The target is a pectinesterase inhibitor domain-containing protein from Malvaceae.

Target sequence: MCYLKFVSASGPQSKIKNAICVSPLSHLSPRNDEPDEPLRGKDLVNEVCNHTSDYKFCADTLLPSAASAPSATAGEIANTALRFAQVKATDARVLIASLLLKNSSSSTGRRLLQRCQLDNNKTIRELSSANDDLNSDSIDSMVEDLNNAANATRSCQDTIRETPFSSALDNKNIEVIKLCEIGVVSTKFFTIDDFT
Starting binder sequence: MEIILYFQIGDKEKLIKFDSLEDLSKEKIEELIEKYKDVEDADEVVEGLEFALENYDEFIERLENSDEDLLRFVQYDENGNEEYHFVIVK

Structure prediction before any mutation:
């Protein structure tokens, strides 16, 4: 069995155009033990989640969603993770604005929260770019955008780590980071059908 | 408990804080509507406050009964599209 696989590389301008032949001819292999088709639906969700740092979070997020529909592909998983990341980043925006209002009399607290606000604005912008990249099949750019969003989110997380604000914000920021990871991991399961 | 109403206005935001649930009365909402109806670029705040006033009992019931830190209070039009949106921070 031969199929064409395009692999995004992390290097500059790496392109892989070679056909990849995966043969079930490995000496009359047991056909029941080798998948001839790409994983889809719940099986794909579970396999993607096995490659993330937090399987339970990933499964709890995706299995109730449309990403687990029987015909769903890795592209649907990426899209679902990205939508959830956008919601959580917006929740963090609301919480940061609220904390700024509640802590307006603390010059140090205000400075740290304003730094988080800048980081969160970047996270939201990078997630929007990742959505555009997914829709245009620009997968290397999408991975870069998701990594940038996660890094901006980590910058806020680091800024507030030794402050009372971490108890309010860490939950949202941790979820954004994990959802970005799910998006990145899902791209490793893209097939030719995801590049239409 | 402190309650914050968060309004998204294009690229900007407006926050209105209440020191307690008791401060979030129909009379206070009416006062805020009068305050903001003459303010430039505050139509979304007025519309959101009017929606909360029209649905006050449901609005308060959700605030009292939810354990969530953030509550989205939205109206849906005839096509199922979101029409008014503000967030309540508890």
């Amino acid at each position: 069995m031969c199929y064409l696989k395009f692999v995004s590389a992390s290097g500059p301008q790496s392109k892989i155009k070679n056909a990849i032949c995966v043969s079930p001819l490995s000496h009359l292999s047991p056909r029941n033990d080798e998948p001839d088709e790409p994983l889809r639906g719940k099986d794909l969700v579970n396999e993607v989640c096995n490659h993330t740092s937090d399987y339970k979070f990933c499964a709890d997020t995706l299995l109730p969603s449309a990403a687990s529909a029987p015909s769903a592909t890795a592209g649907e998983i990426a899209n679902t993770a990205l939508r959830f990341a956008q919601v959580k980043a917006t929740d963090a925006r609301v919480l940061i604005a609220s904390l700024l209002l509640k802590n307006s009399s603390s010059s140090t607290g205000r400075r740290l929260l304003q730094r988080c606000q800048l980081d969160n604005n970047k996270t939201i912008r990078e997630l929007s770019s990742a959505n555009d990249d997914l829709n245009s099949d620009s997968i290397d750019s999408m991975v870069e955008d998701l990594n940038n969003a996660a890094n901006a989110t980590r910058s806020c997380q680091d800024t507030i780590r030794e402050t009372p604000f971490s108890s309010a914000l860490d939950n949202k920021n941790i979820e954004v980071i994990k959802l970005c990871e799910i998006g990145v991991v899902s791209t490793k399961f893209f097939t030719i059908d995801d590049f239409t | 408990m402190e309650i914050i109403l968060y309004f998204q206005i294009g690229d900007k935001e407006k926050l209105i804080k209440f020191d307690s649930l008791e401060d979030l009365s129909k009379e206070k909402i009416e006062e805020l509507i009068e305050k903001y109806k003459d303010v430039e670029d505050a139509d979304e705040v007025v519309e959101g406050l009017e929606f909360a006033l029209e649905n006050y009992d449901e609005f308060i019931e959700r605030l009292e009964n939810s354990d969530e830190d953030l509550l989205r209070f939205v109206q849906y039009d005839e096509n199922g599209n979101e029409e008014y949106h503000f967030v309540i921070v508890k």

Both the structures and the changes in binding reported here are computed predictions, not measurements.

The first round combines Glu47Lys + Glu83Ile + Phe86Tyr + Ile88Val in the binder. Position 47 lies on helix 2 and the other three on strand 4; none of the original side chains holds a steady contact with the target. Compared with the starting design, the predicted verdict on the combined variant is beneficial, and all four substitutions carry forward as the current lead. The modelled pose shifts. Binder Tyr86 now rests against target Thr90 and Val94, and Val88 against target Ser98, taking over from neighbouring Val87 and Val89, which lose their contacts with Val94 and Ser98. Binder Glu82 also gains a salt bridge with target Arg83, while Arg72 comes near the like-charged Lys88 and Lys172. A plausible reading is that the strand now offers a better-suited set of side chains, but the four changes cannot be separated.

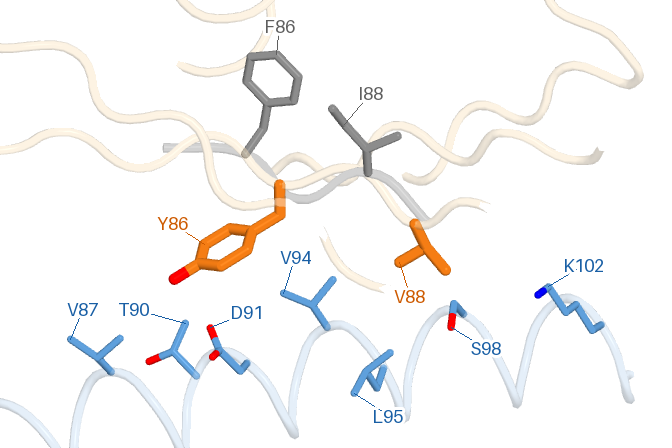
Close-up of Phe86Tyr and Ile88Val near target Val87, Thr90, Asp91, Val94, Leu95, Ser98 and Lys102, with the old side chains gray, the new ones orange and the target's residues blue; the old binder is laid onto the new pose. Here and below, any dashes link polar atoms that lie close in one sampled model; a bond that most other predictions lack is treated as absent in the text.

The next round makes a single substitution, Glu13Asp, on strand 2 of the binder. Glu13 sits close to target Arg93, Ala97 and Gln117 but makes only light contact with them. Next to the current lead, the Glu13Asp variant is predicted to bind the target better, and it becomes the new lead. Asp13 forms a salt bridge with target Arg93 and lies against Ala97, while the backbone of binder Asp11 gains a hydrogen bond to Arg93. The negative charge is unchanged, so the shorter side chain probably places it more favourably beside the arginine.

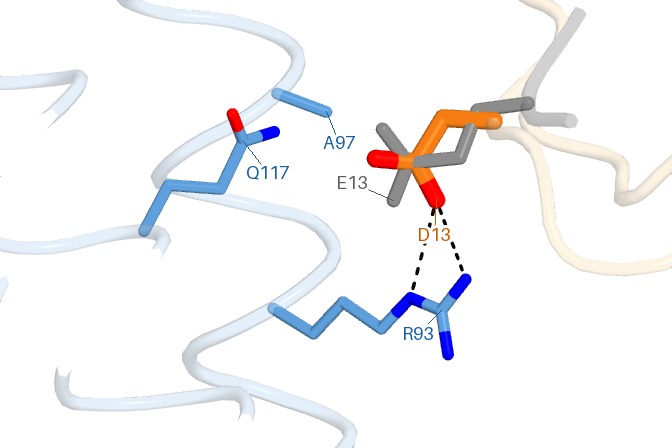
Close-up of Glu13Asp near target Arg93, Ala97 and Gln117.

Leu70Asp follows, on strand 3. In the current lead, binder Leu70 packs against target Asp91, Val94 and Leu95, a setting that is greasy on one side and acidic on the other. The predicted affinity class for Leu70Asp is severely compromised, and the lead is unchanged. The model gives no dependable placement for the variant, so no new contacts can be read. The likely reason is that a charged side chain is poorly matched to Val94 and Leu95, and its negative charge is unwelcome near Asp91.

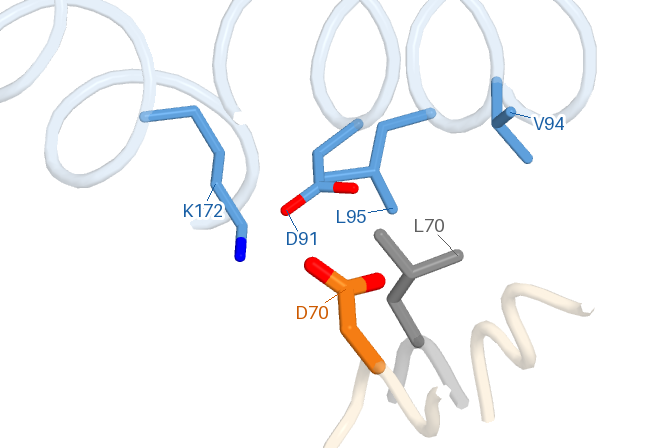
Close-up of Leu70Asp near target Asp91, Val94, Leu95 and Lys172, with the variant laid onto the earlier design's pose.

This round joins Glu2Asp + Leu15Phe + Arg72Tyr + Tyr84Asp. In the binder, Glu2 lies in a loop and grazes target Lys102; Leu15, on strand 2, packs against Ala97, Ser98 and Leu101; Arg72, on strand 3, forms a salt bridge with Asp91 while sitting near Lys88 and Lys172; and Tyr84, on strand 4, covers Val87. The predicted verdict on the combination is strongly detrimental, and the lead stays in place. The modelled complex does not settle into a reliable arrangement. Loss of the positive charge facing Asp91 and of the aromatic ring over Val87 may both contribute, though the round cannot apportion the effect.

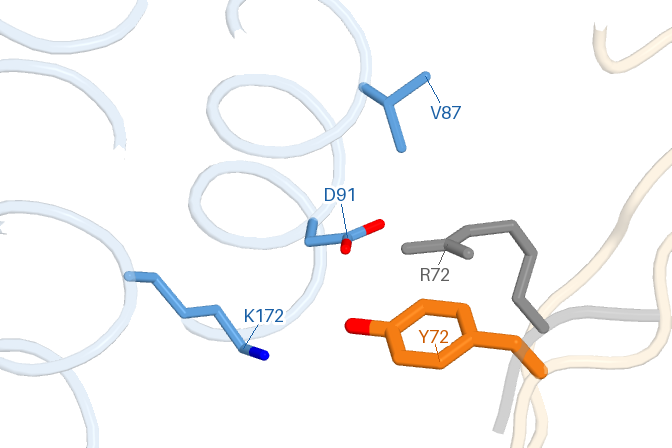
Close-up of Arg72Tyr near target Val87, Asp91 and Lys172.

Leu15Val + Lys17Ile + Arg72Ala + Val88Thr come next. Binder Leu15 packs against target Ala97, Ser98 and Leu101, and its strand 2 neighbour Lys17 also lies along Leu101. Arg72 pairs with Asp91, and Val88 on strand 4 touches Ser98. Next to the current lead, this variant is predicted to bind far worse, so it is set aside. Its pose is too uncertain to yield contacts. Valine is smaller than leucine and alanine cannot pair with Asp91, so lost packing and lost charge are both reasonable suspects.

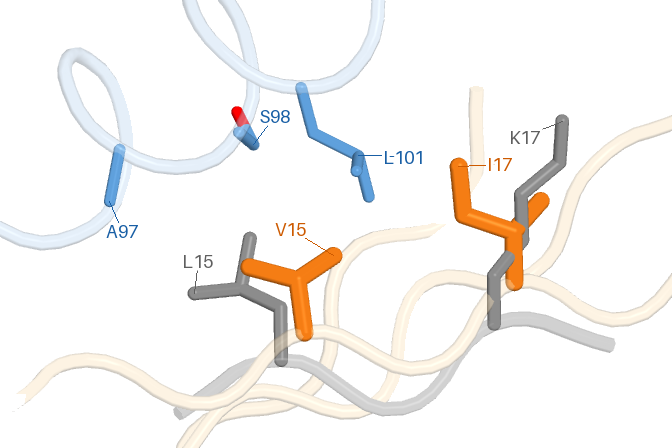
Close-up of Leu15Val and Lys17Ile near target Ala97, Ser98 and Leu101, with the variant laid onto the earlier design's pose.

Asp11Glu is tested alone. Asp11 sits in a binder loop, where its backbone, not its side chain, makes a hydrogen bond to target Arg93. The predicted affinity class for Asp11Glu is essentially unaltered, and the lead is kept. The backbone hydrogen bond persists, and binder Ile4 gains a contact with target Lys102. The near-neutral result fits a position whose recorded contact does not depend on the side chain, particularly as the charge is also conserved.

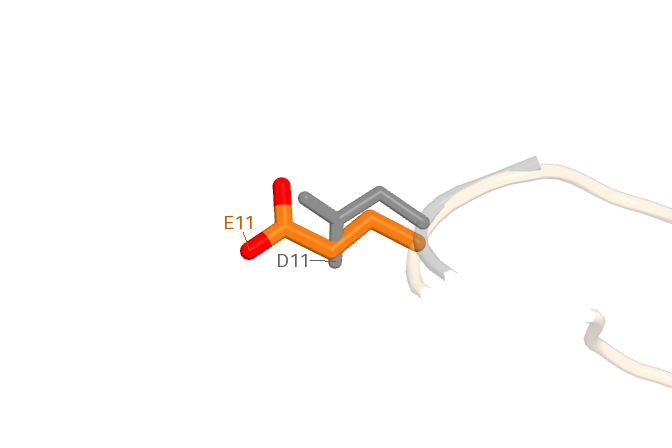
Close-up of Asp11Glu, with no target residue close enough to be drawn.

Glu2His + Tyr6Phe + Leu70Phe + Tyr84Leu are introduced together. Binder Glu2 only brushes target Lys102. Tyr6, on strand 1, makes a hydrogen bond to Arg93 and packs on Val94 and Ala97; Leu70 packs on Asp91, Val94 and Leu95; Tyr84 lies against Val87. The predicted verdict on this set is strongly detrimental, and the lead holds. A pose is still modelled, but it shifts. Phe70 keeps its predecessor's contacts and adds Lys172, whereas Phe6 retains only Val94 and Leu84 reaches nothing steadily. Elsewhere, Asp13 loses Ala97 and Leu15 loses Ser98, while Val87 and Val89 regain contacts with Val94 and Ser98. The missing polar group at position 6 is one probable cost among several possible ones.

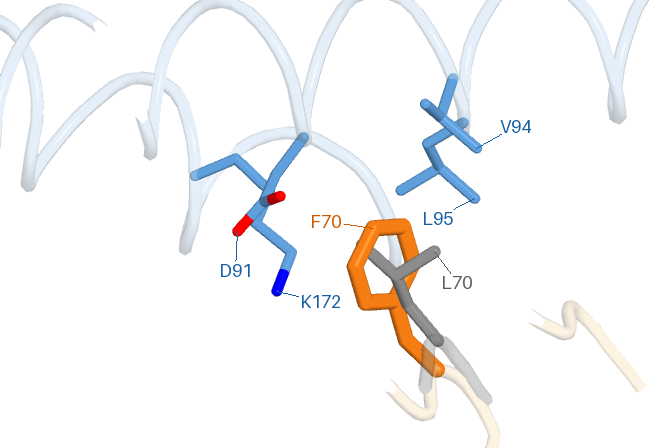
Close-up of Leu70Phe near target Asp91, Val94, Leu95 and Lys172.

The following round carries Tyr6Phe + Leu15Met + Lys17Glu + Arg72Gln. Binder Tyr6 contributes its hydrogen bond to target Arg93 and its packing on Val94 and Ala97; Leu15 covers Ala97, Ser98 and Leu101; Lys17 lies on Leu101; Arg72 pairs with Asp91. Next to the current lead, the variant is predicted to bind the target much worse, and it is not retained. No trustworthy pose emerges. Glutamine is polar but uncharged, so it cannot replace arginine's salt bridge; the share owed to each substitution remains unknown.

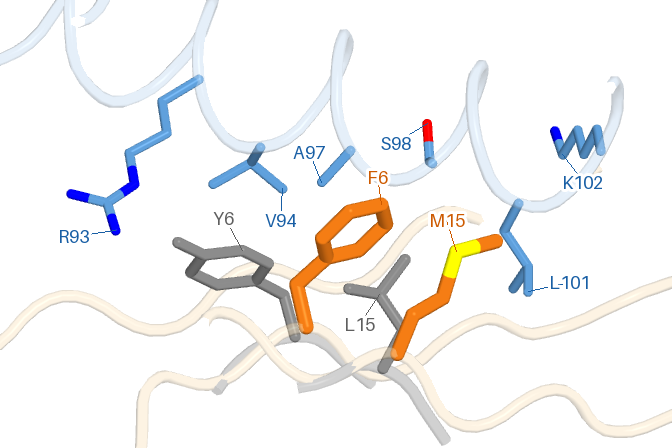
Close-up of Tyr6Phe and Leu15Met near target Arg93, Val94, Ala97, Ser98, Leu101 and Lys102, with the variant laid onto the earlier design's pose.

Glu2Lys + Leu15Ile + Arg72Glu + Val88Ile form the next combination. In the binder, Glu2 has a slight contact with target Lys102, Leu15 packs on Ala97, Ser98 and Leu101, Arg72 forms its salt bridge with Asp91, and Val88 touches Ser98. The predicted affinity class for the set is severely compromised, leaving the lead as it was. The model again offers no firm contacts. Reversing the charge at position 72 sets acid against Asp91, a likely penalty, although Lys88 and Lys172 are also nearby and three other changes are present.

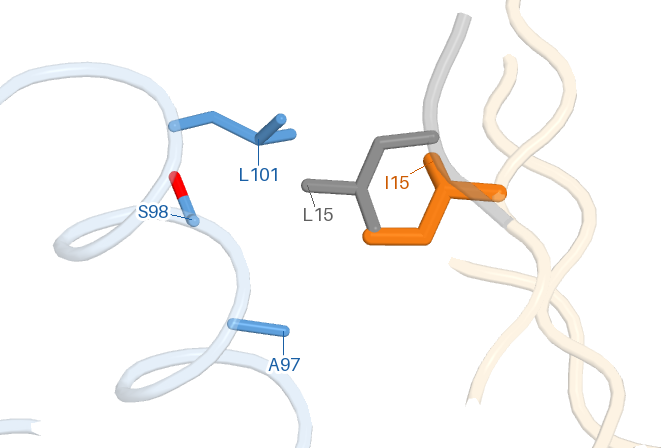
Close-up of Leu15Ile near target Ala97, Ser98 and Leu101.

Gln8Asp + Arg72Tyr + Tyr84Ile + Val88Asn are then combined. Binder Gln8, on strand 1, packs against target Arg93; Arg72 pairs with Asp91; Tyr84 covers Val87; Val88 rests on Ser98. The predicted verdict is strongly detrimental, and none of the four is adopted. The complex is not placed with confidence. The set removes the charge partner of Asp91 once more, which may matter, but the contacts cannot show how much each position contributes.

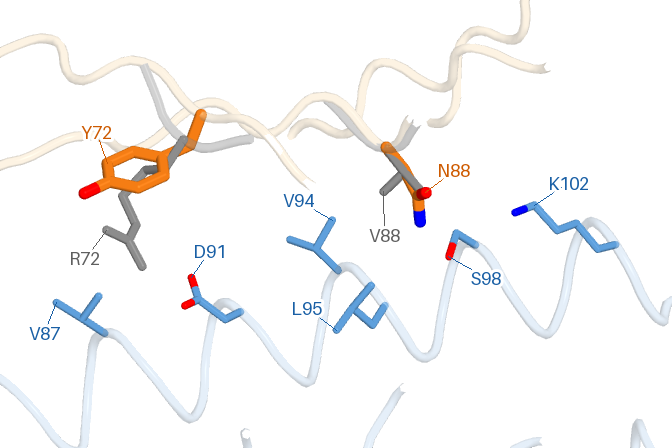
Close-up of Arg72Tyr and Val88Asn near target Val87, Asp91, Val94, Leu95, Ser98 and Lys102, with the variant laid onto the earlier design's pose.

Leu70Ala returns to strand 3 as a single substitution. Binder Leu70 has target Asp91, Val94 and Leu95 as its neighbours. Next to the current lead, the Leu70Ala variant is predicted to bind far worse, and the leucine stays. Ala70 retains only a marginal contact with Leu95. Lys17 also loses its packing on Leu101, and Arg72 is no longer near Lys172. Alanine is nonpolar but small, so the probable problem is the lost bulk.

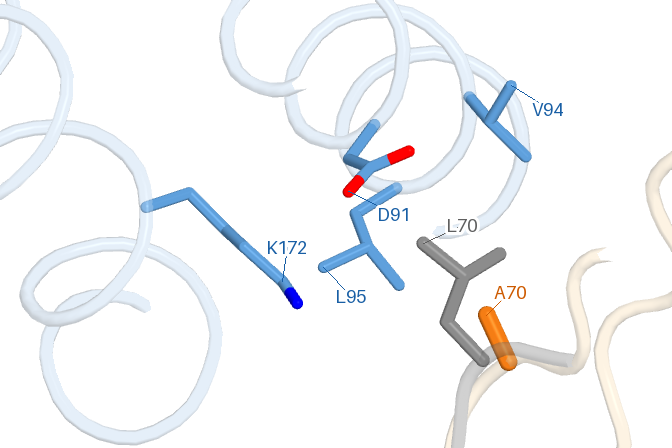
Close-up of Leu70Ala near target Asp91, Val94, Leu95 and Lys172.

Gln8Tyr + Lys17Glu + Arg72Asn + Tyr84Phe are tried together. Binder Gln8 packs on target Arg93, Lys17 on Leu101 and Tyr84 on Val87, while Arg72 supplies the salt bridge to Asp91. The predicted affinity class for this combination is severely compromised, and the lead does not change. No settled pose is available. Asparagine is shorter than arginine and uncharged, so loss of the Asp91 pairing is again a fair suspicion, not an isolated cause.

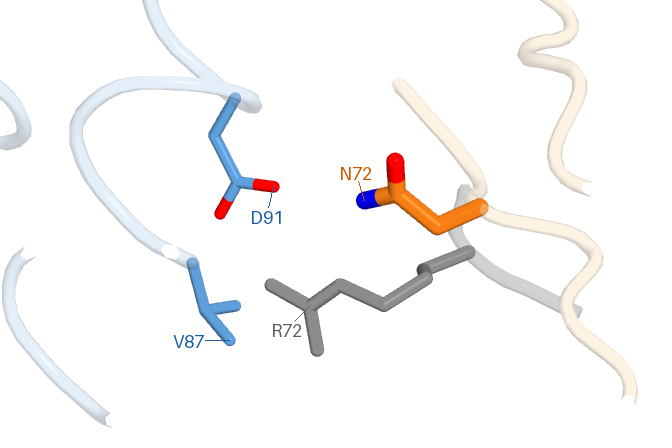
Close-up of Arg72Asn near target Val87 and Asp91, with the variant laid onto the earlier design's pose.

Glu2Ser is made alone in the loop at the start of the binder, where Glu2 has no more than a glancing contact with target Lys102. The predicted verdict on Glu2Ser is inconsequential, and the lead keeps its glutamate. Ser2 makes no steady contact with the target. Since the original side chain contributes so little contact, its replacement by a small polar one plausibly costs little.

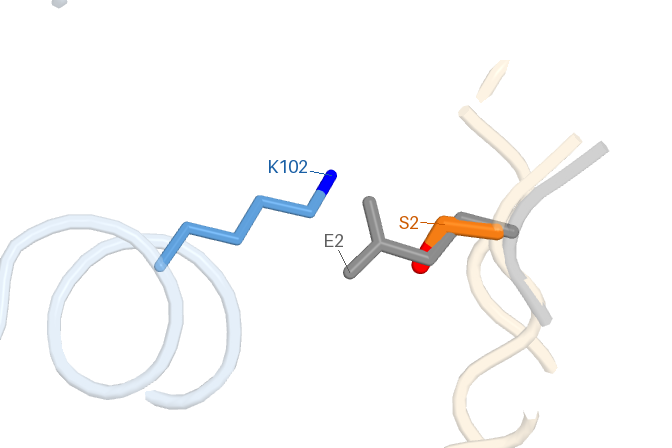
Close-up of Glu2Ser near target Lys102.

Asp13Glu + Gly48Ala + Tyr86Ala + Val88Ile make up the next variant. Binder Asp13 forms a salt bridge with target Arg93 and packs on Ala97; Gly48, on helix 2, has no steady contact; Tyr86 packs on Thr90 and Val94; Val88 touches Ser98. Next to the current lead, the variant is predicted to bind the target far worse, and it is dropped. The pose shifts. Glu13 keeps the salt bridge but not Ala97, and Ala86 and Ile88 make no steady contact. Tyr6 loses its hydrogen bond to Arg93 and its packing on Ala97, and the Asp11 backbone hydrogen bond disappears. Removing the aromatic ring at position 86 probably contributes, but the combination leaves its share open.

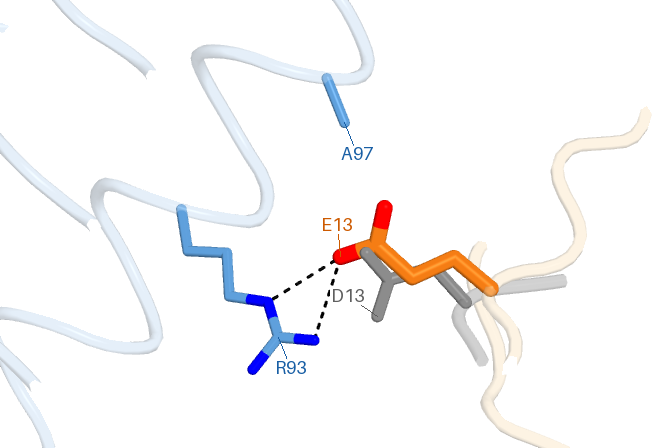
Close-up of Asp13Glu near target Arg93 and Ala97, with the old binder laid onto the new pose.

Tyr6Phe is now examined by itself. On strand 1, binder Tyr6 makes a hydrogen bond to target Arg93 and packs on Val94 and Ala97. The predicted affinity class for Tyr6Phe is compromised, plainly though not drastically, and the tyrosine remains in the lead. Phe6 still packs on Arg93, Val94 and Ala97, but its hydrogen bond is gone, as is the one from the Asp11 backbone. With the aromatic ring retained, the missing hydroxyl is the likeliest source of the loss.

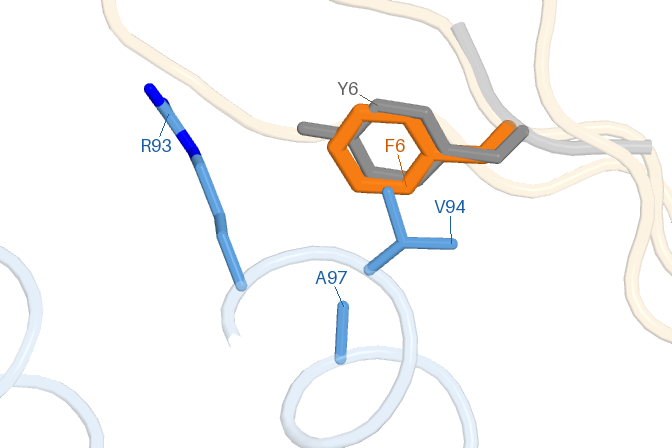
Close-up of Tyr6Phe near target Arg93, Val94 and Ala97.

Glu2Ile + Tyr6Ile + Asp11Asn + Asp13Asn alter the binder's side of the Arg93 region. Tyr6 and the Asp11 backbone each make a hydrogen bond to that target residue, Asp13 adds a salt bridge, and Glu2 lies lightly by Lys102. The predicted verdict on the set is strongly detrimental, and the lead is retained. The modelled placement is unreliable. Asparagine at position 13 has no charge to pair with Arg93, and isoleucine at position 6 has neither ring nor hydroxyl; either could contribute.

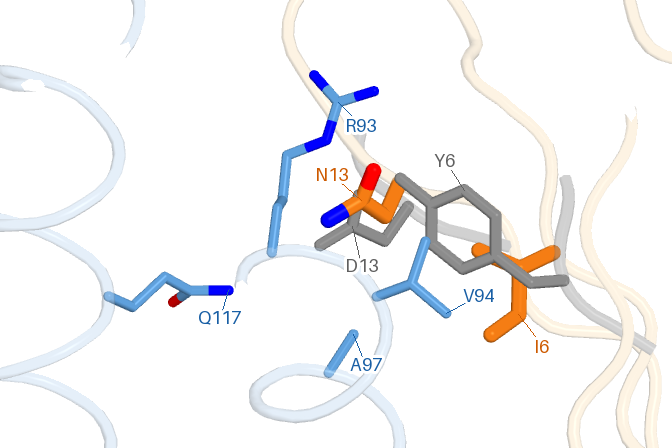
Close-up of Tyr6Ile and Asp13Asn near target Arg93, Val94, Ala97 and Gln117.

Glu2Arg + Leu15Phe + Leu70Ile + Lys90Tyr are combined in this round. Binder Glu2 and Lys90, both in loops, each have a faint contact with target Lys102. Leu15 packs on Ala97, Ser98 and Leu101, and Leu70 on Asp91, Val94 and Leu95. Next to the current lead, the variant is predicted to bind far worse, so the lead stands. The pose shifts: Tyr90 gains packing on Lys102, but Phe15 no longer reaches Ser98, Ile70 no longer reaches Asp91, and Ile4 loses Leu101. The altered shapes at positions 15 and 70 may fit less well, yet the remaining contacts do not fully explain so large a drop.

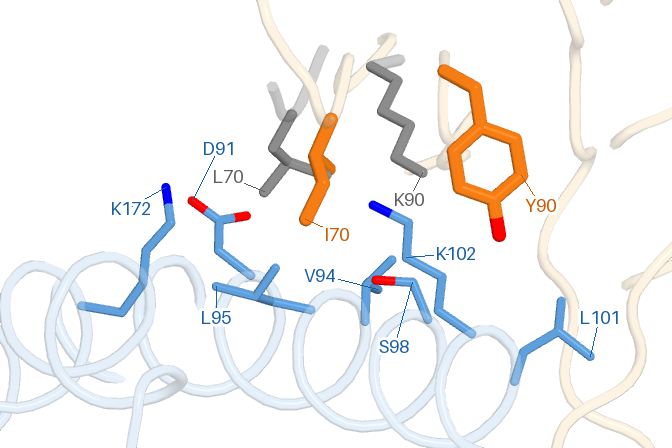
Close-up of Leu70Ile and Lys90Tyr near target Asp91, Val94, Leu95, Ser98, Leu101, Lys102 and Lys172.

The best design overall is the starting binder with Glu13Asp + Glu47Lys + Glu83Ile + Phe86Tyr + Ile88Val. It is predicted to bind far better than the starting design, with a confidently modelled interface.

Final binder sequence: MEIILYFQIGDKDKLIKFDSLEDLSKEKIEELIEKYKDVEDADEVVKGLEFALENYDEFIERLENSDEDLLRFVQYDENGNEIYHYVVVK

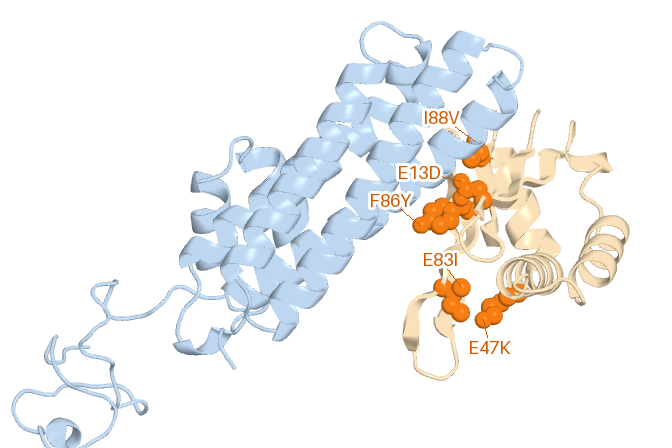
The whole final complex, with the target pale blue, the binder pale orange and the side chains that differ from the start shown as orange spheres.

Taken together, the predictions favor a binder that presents a nonpolar surface to the target's helices and places a few polar groups precisely around it. The clearest evidence concerns binder position 70, which wants leucine against target Val94 and Leu95: alanine and aspartate are each heavily penalised when tested alone. Position 6 favors tyrosine, which combines an aromatic ring with a hydrogen bond to Arg93; phenylalanine alone is worse. Position 13 favors a negative charge for Arg93, with aspartate preferred to glutamate in the direct comparison.

Other preferences are less certain because the substitutions came in groups. Leucine at position 15, facing Ala97, Ser98 and Leu101, is the safest choice, since every group that replaces it fares far worse. The same caution applies to arginine at position 72, beside Asp91, to tyrosine at position 84, over Val87, and to lysine at position 17, along Leu101. Tyrosine at 86 and valine at 88 belong to the improved strand 4 set, but neither is proven individually.

Positions 2 and 11 tolerate the single changes to serine and glutamate, respectively, so they are reasonable places to adjust other properties. What the predictions advise against is an acidic or undersized side chain at position 70, loss of the tyrosine hydroxyl at position 6, and, more tentatively, removal of the charges that face Asp91 and Arg93.